Substitutions in a minibinder against a Metallibacterium dehydratase

The target is a dehydratase from Metallibacterium, possibly a single domain of it.

Target sequence: MSAQVLRSTLCVAPTHACLAGHFPGRPLVPAVLLLDALAGLLETRGQRMLGLSEAKFLAPLLPGEHAALEIVAIDAAQWRFHIIRADTLIACGRVRVAPA

Starting minibinder sequence: ENVVVYRMSFVLVELEKGKTYTFKARIDVNSDEPVVADLVALNRKTLRKTKLGSKTLDPGKNKVTIKATAEESGDFTVGFDFDKEVDVKIEKN

In silico complex, binder last:
């Protein structure tokens, strides 16, 4: 059984549409955008992200900051993810998947 | 500097303009104060975010139901944003 690891990066431009209203005077990357990026990464390997089994969001991601996304298969139904900015953990958890 | 910790359930959905959908969630608010939870839809092509609804949640366990009529058709990532740090227990139940 070979381990599957997917990696990507994310950097949200300060003019990005997702930032509107989130939050006035303090633009922050919304959690749904982070989750959508993970879903997109899984789709490159034919997996549909069904939802979260467990997740923690531990630090904000600001526009212009670079985040590394890593998602690792635990088994056929679950993958573990980490989102990291430099040495800071932004988010981590587990997601449920099924073939797309 | 305030740090917002998100712990959320989310769903990938295809919405049809004009149809009404019901979104349900169980959210355990691990805070001493009420929080505002916004249900938001992120269009997966345009990455434009819209608010489907909002609820003020008291500390402790909450069952949230939001009905929303889709304003456009497409594929969306739907989840919650909170106005402050929230430790939520994420289990699909």
């Amino acid at each position: 059984m070979s381990a599957q690891v997917l990696r990507s990066t994310l950097c949200v431009a300060p003019t990005h549409a997702c930032l509107a209203g989130h939050f006035p005077g303090r633009p922050l990357v919304p959690a749904v955008l982070l989750l959508d990026a993970l879903a997109g990464l899984l789709e490159t390997r034919g997996q549909r992200m069904l939802g979260l089994s467990e997740a923690k969001f531990l630090a904000p991601l600001l526009p212009g900051e670079h985040a590394a996304l890593e998602i690792v298969a635990i088994d056929a139904a679950q993958w573990r993810f980490h989102i990291i900015r430099a040495d800071t953990l932004i988010a981590c958890g587990r997601v449920r998947v099924a073939p797309a | 500097e305030n740090v917002v910790v998100y712990r959320m359930s989310f769903v990938l959905v295809e919405l049809e303009k004009g149809k009404t959908y019901t979104f349900k969630a169980r959210i355990d608010v691990n805070s001493d104060e009420p929080v505002v939870a916004d249900l938001v839809a992120l269009n997966r092509k345009t990455l434009r975010k819209t608010k489907l609804g909002s609820k003020t949640l008291d500390p402790g366990k909450n069952k949230v139901t939001i009905k929303a009529t889709a304003e456009e058709s497409g594929d969306f990532t739907v989840g919650f944003d909170f106005d402050k740090e929230v430790d939520v227990k994420i289990e699909k139940n």

Nothing here has been measured; the structures and the effects on binding are all computed predictions.

True or false: compared with the starting design, our first template, the binder substitution L12I changes binding very little? True, as predicted. The binder's Leu12, on its second strand, rests against the target's Ala39 and Met49, whereas isoleucine only grazes target Ala39 and Glu43. A similar hydrophobic side chain seems tolerated despite the lighter contact, and the template keeps Leu12.

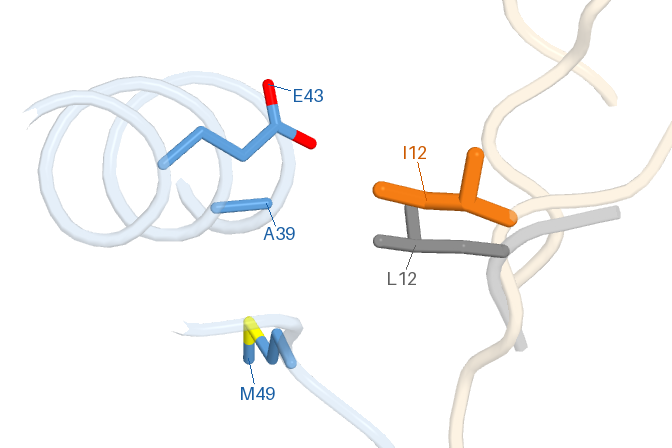
L12I beside target Ala39, Glu43 and Met49, with the old side chain in gray, the new one in orange and target residues in blue. These views use one predicted model apiece and draw its polar contacts as dashes; the text follows the consensus of the predictions, so the two can differ.

Would M8T/R44K help or hurt the interaction with the target? Hurt, according to the prediction. From a binder loop, Arg44 forms salt bridges with Asp36 and Glu43 on a target helix. Lysine keeps only the bridge to Asp36, probably because its amine cannot span the acids as arginine's broad guanidinium group can. The binder's Thr8 brushes target Leu52 and Arg96, where Met8 has no lasting contact, and binder Glu85 now meets target Ala59. The lost bridge is a plausible cause, though neither substitution is tested alone.

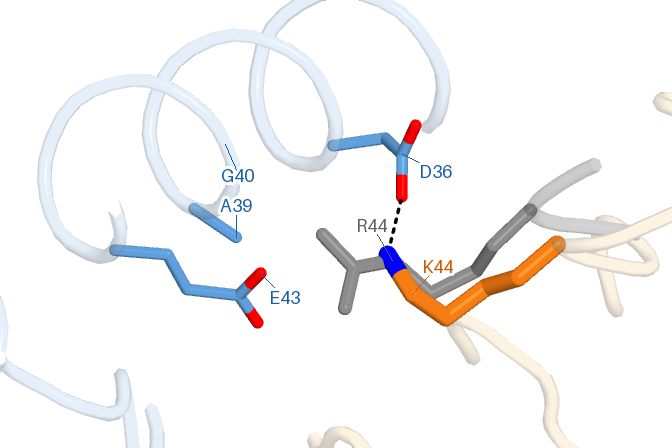
R44K with target Asp36, Ala39, Gly40 and Glu43.

What does F10A do to the interaction? It tightens the modelled interaction. Phe10, in a binder loop, lies against the target's Leu35, Met49 and Leu52; alanine gives up Met49 but still reaches the leucines. The contacts alone do not explain the gain, although a methyl group may let the loop settle more comfortably than a bulky ring does. This mutant becomes the template.

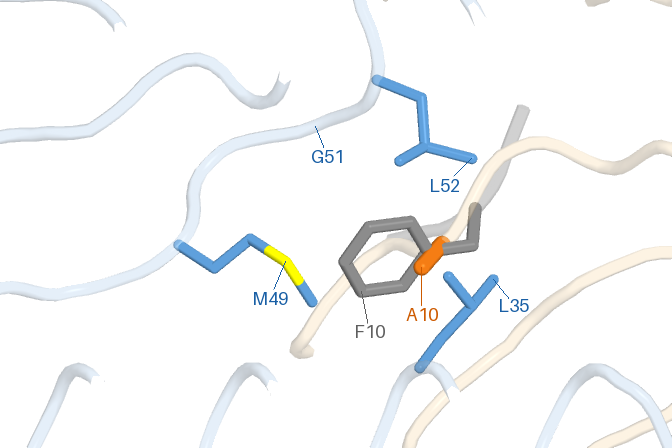
F10A among target Leu35, Met49, Gly51 and Leu52.

Is it true that A10F/F82S leaves binding much as it is in the new template? No; predicted binding deteriorates. The restored Phe10 touches target Leu35 and Leu52, just as alanine does, while binder Leu12 loses its packing against target Arg48. On the binder's seventh strand, Phe82 and Ser82 alike only skim target Phe23. The result fits a preference for a small residue at position 10, but the serine may share the blame.

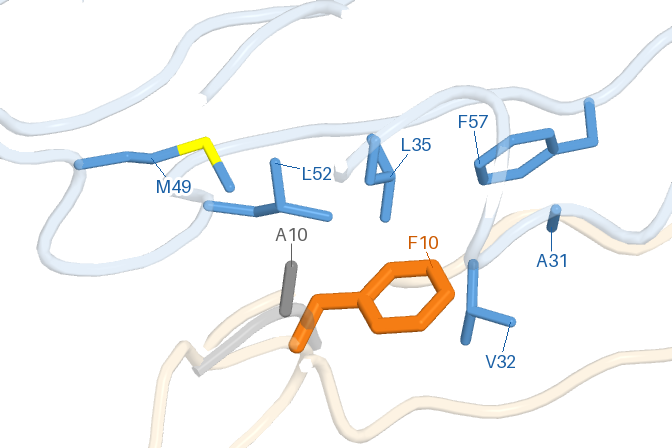
A10F with target Ala31, Val32, Leu35, Met49, Leu52 and Phe57.

Does R44L/R48L help or hurt? It hurts, and the predicted loss is large. Leucine has no charge with which to replace the salt bridges from binder Arg44 to target Asp36 and Glu43. The binder's Arg48, on its fifth strand, makes no consistent target contact, so suspicion falls mainly on position 44. The mutant cannot be placed reliably on the target, leaving its contacts unknown.

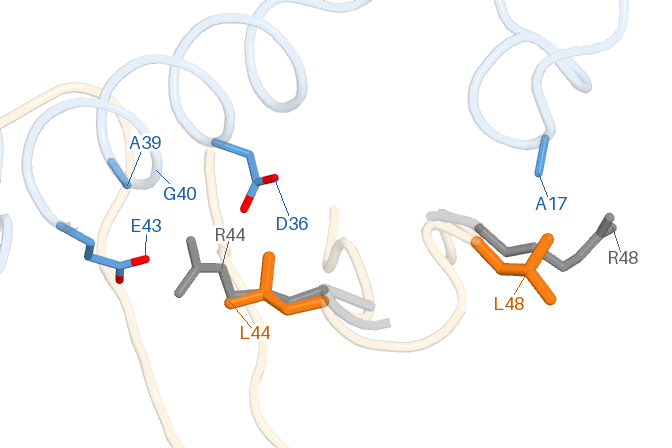
R44L/R48L laid onto the template's pose, with target Ala17, Asp36, Ala39, Gly40 and Glu43.

What happens to the interaction with R44F/R48N? It is predicted to loosen greatly. The same binder arginines give way to an aromatic ring and a neutral amide, and again no dependable binding arrangement emerges. Phenylalanine offers bulk without charge, which presumably suits the target's Asp36 and Glu43 no better than leucine does.

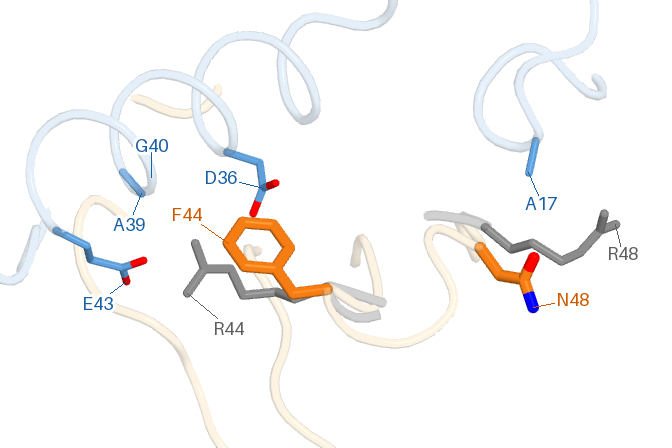
R44F/R48N superimposed on the template's pose, near target Ala17, Asp36, Ala39, Gly40 and Glu43.

True or false: L12H makes little difference to binding? False; computed binding deteriorates. In this template, binder Leu12 sits against the target's Ala39 and Arg48. Histidine trades that packing for a hydrogen bond to target Arg48 involving the backbone. Since isoleucine is tolerated earlier, the position seems to prefer an aliphatic side chain to a polar ring.

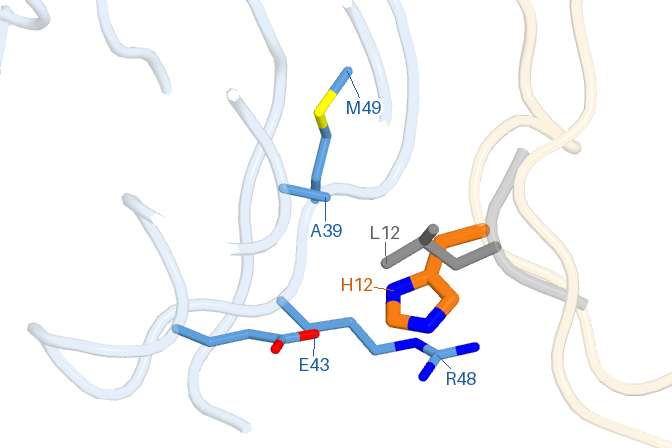
L12H beside target Ala39, Glu43, Arg48 and Met49.

Would R44N/V88M help or hurt the interaction? Hurt, severely, in the prediction. Asparagine is short and neutral, so it cannot reproduce the salt bridges of binder Arg44. Val88, on the binder's eighth strand, has only glancing contact with target Ala55 in the template, and the mutant's placement is too uncertain to show what methionine does. Losing the arginine is the likelier cause, though the pair cannot be separated.

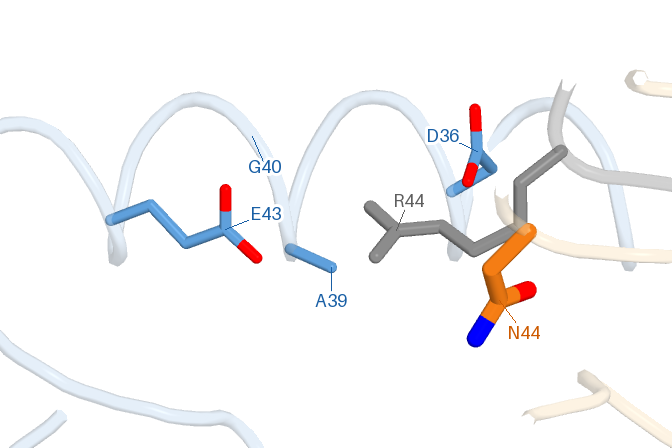
R44N with target Asp36, Ala39, Gly40 and Glu43.

What does L47Y/I90F do to the interaction? It tightens the predicted interaction by a wide margin. On the binder's fifth strand, Leu47 touches target His16; tyrosine keeps that contact, reaches target Leu33 and forms a backbone-to-backbone hydrogen bond with target Cys18. On the eighth strand, Ile90 hardly meets the target's Leu52 and Ser53, whereas phenylalanine presses against both and pairs its backbone with that of Ser53.

The binder also shifts on the target. Its Ser9 now packs against target Leu52 and hydrogen-bonds to that residue's backbone, and its Ala10 makes a main-chain hydrogen bond with target Gly51. The rings may fill space in a way that aligns the backbones, but neither can take the credit alone. Both substitutions enter the template.

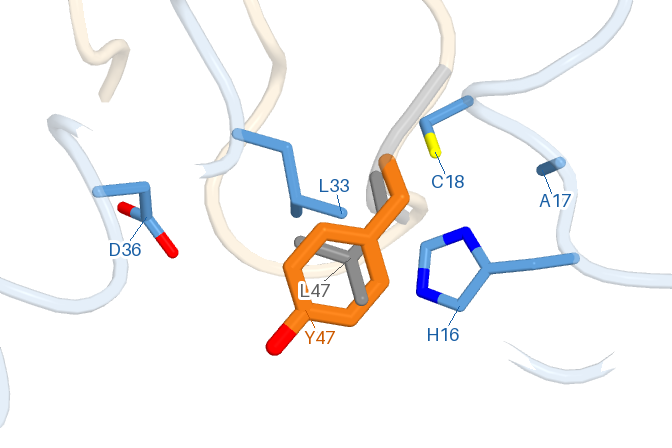
L47Y with target His16, Ala17, Cys18, Leu33 and Asp36.

True or false: against this updated template, R44Y changes binding very little? False; predicted binding deteriorates sharply. Tyrosine merely grazes target Asp36, and the salt bridges to it and to Glu43 are gone. Binder Leu12 also loses its hold on target Ala39 and Arg48. New contacts from the binder's Met8, Val11 and Asp81 to the target's Gly51, Leu50 and Val32, respectively, do not compensate. This mutant isolates position 44 and supports the inference that positive charge matters there.

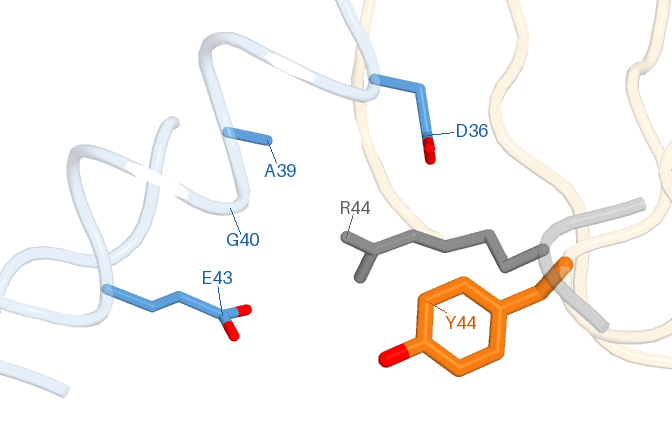
R44Y near target Asp36, Ala39, Gly40 and Glu43.

Would V88L help or hurt? Neither, really, as modelled. In the template, binder Val88 now both packs against target Ala55 and shares a backbone hydrogen bond with it. Leucine retains the bond but not the packing, while binder Asp81 switches its hydrogen bond from target His22 to the backbone of target Val32. The template keeps valine.

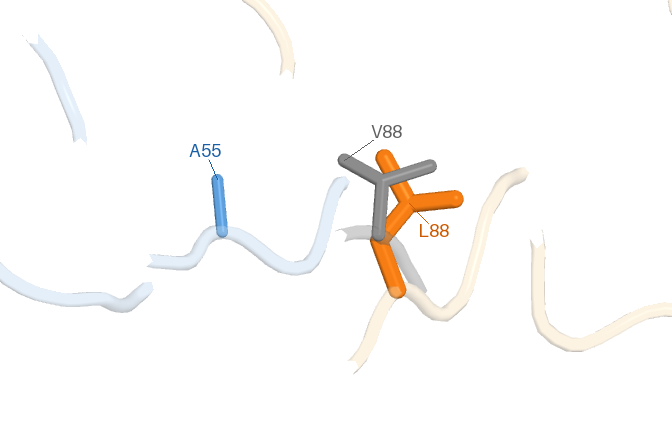
V88L beside target Ala55.

What effect does M8Y have? Nothing notable; the predicted interaction holds. Met8, on the binder's first strand, has no stable partner, whereas tyrosine lies against target Gly51, Leu52 and Arg96 and hydrogen-bonds to the arginine. Among other adjustments, binder Ala10 gains contact with target Leu35 and binder Asp81 loses target Pro30. Added contacts need not bring a net gain, and the substitution is not carried forward.

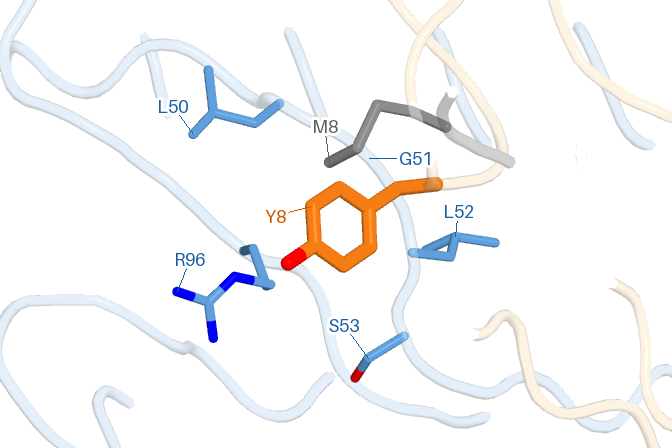
M8Y with target Leu50, Gly51, Leu52, Ser53 and Arg96.

Is it true that V11G/E85R hardly alters binding? No; predicted binding improves. Glu85, in a binder loop, rests on target Leu58, and arginine keeps that contact while adding a hydrogen bond to the leucine's backbone. Binder Val11 only brushes target Leu50, and glycine is similarly marginal beside target Met49 and Leu50. Meanwhile, binder Ala10 loses its bond to target Gly51, and binder Leu12 its contact with target Met49. Arginine's side chain can donate hydrogen bonds where glutamate's normally cannot, which may explain the gain, though glycine could contribute. The template takes both.

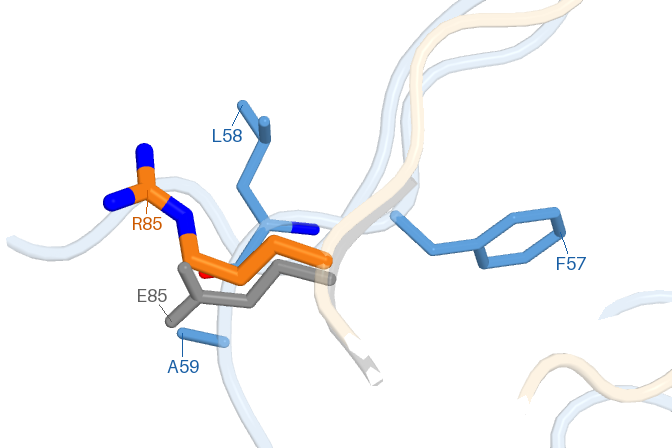
E85R beside target Phe57, Leu58 and Ala59.

Does D87Y help or hurt the interaction? Neither, by the prediction. Asp87, on the binder's eighth strand, lies against target Lys56. Tyrosine preserves this and adds packing and a hydrogen bond with target Glu54. Giving up a negative charge near the lysine may offset those additions, and Asp87 stays.

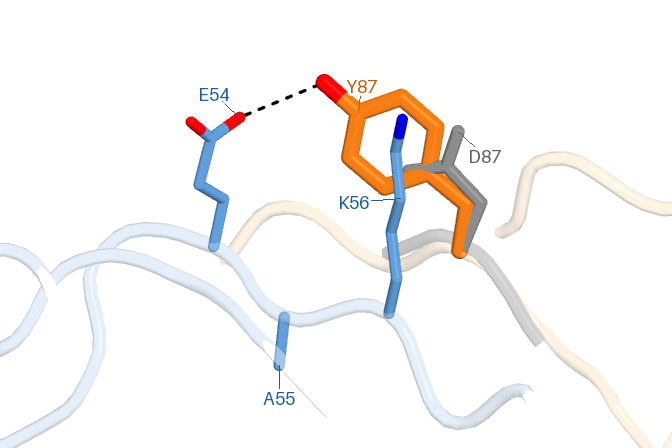
D87Y with target Glu54, Ala55 and Lys56.

What does F80Y do to the interaction? Very little; it is expected to hold. With either ring, this position on the binder's seventh strand scarcely reaches target Ala31. The added hydroxyl finds no target partner, and the template is unchanged.

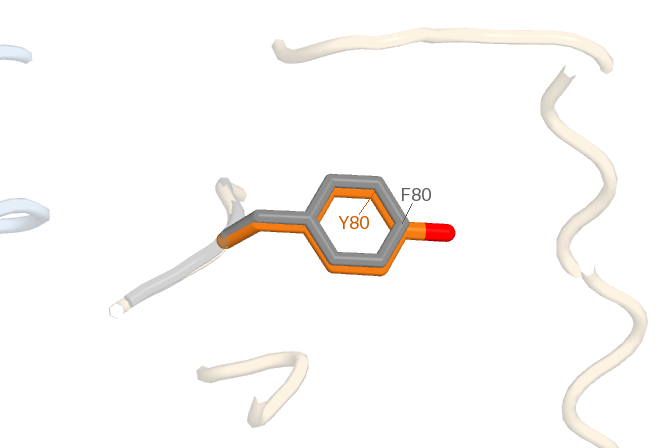
F80Y, with no target residue near enough to be drawn.

True or false: V88S changes binding very little? False; modelled binding deteriorates. Serine keeps the backbone hydrogen bond to target Ala55 but loses valine's packing there, and binder Ser9 stops packing against target Leu52. Leucine also gives up the Ala55 packing without penalty, so that loss is not a sufficient explanation. A small polar residue may support this binder strand less well than either hydrophobic one.

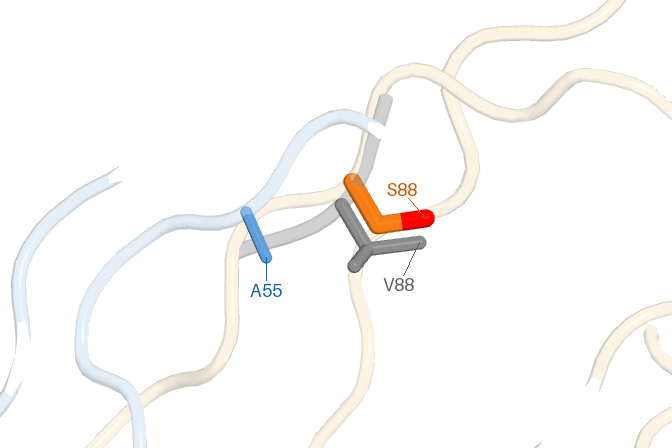
V88S next to target Ala55.

The best design carries F10A/V11G/L47Y/E85R/I90F. Its modelled interface is confident, and it is predicted to bind far better than the starting design.

Final sequence: ENVVVYRMSAGLVELEKGKTYTFKARIDVNSDEPVVADLVALNRKTYRKTKLGSKTLDPGKNKVTIKATAEESGDFTVGFDFDKRVDVKFEKN

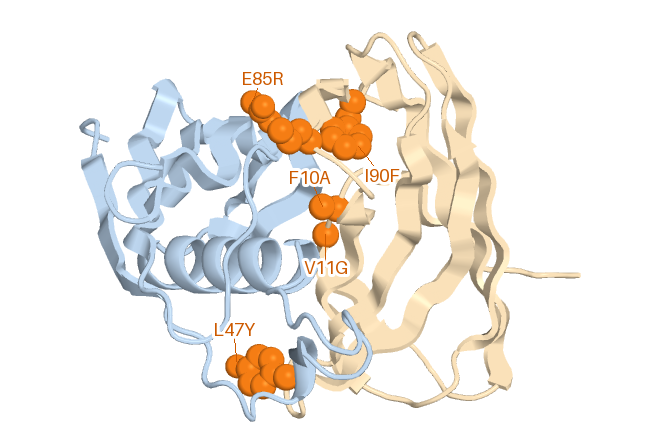
The whole final complex, with the target in pale blue, the binder in pale orange and the side chains that differ from the start as orange spheres.

What, then, does this target want from a binder? The predictions most clearly favor arginine at binder position 44, bridging target Asp36 and Glu43, while the binder's Val40, Leu42 and Thr77 cover the helical surface around target Val32. They also favor backbone pairing of binder Val86, Val88 and Phe90 with target Phe57, Ala55 and Ser53, with a hydrophobic side chain at 88. Binder position 10 does better small, and position 12 aliphatic. The binder's aromatic Tyr47 and Phe90 are favored as a pair, as are its Gly11 and Arg85.

The predictions argue against an uncharged residue at binder position 44, a bulky ring at 10, histidine at 12 and serine at 88. Tyrosine at 8, 80 or 87 is tolerated but brings no expected gain, even where it adds contacts.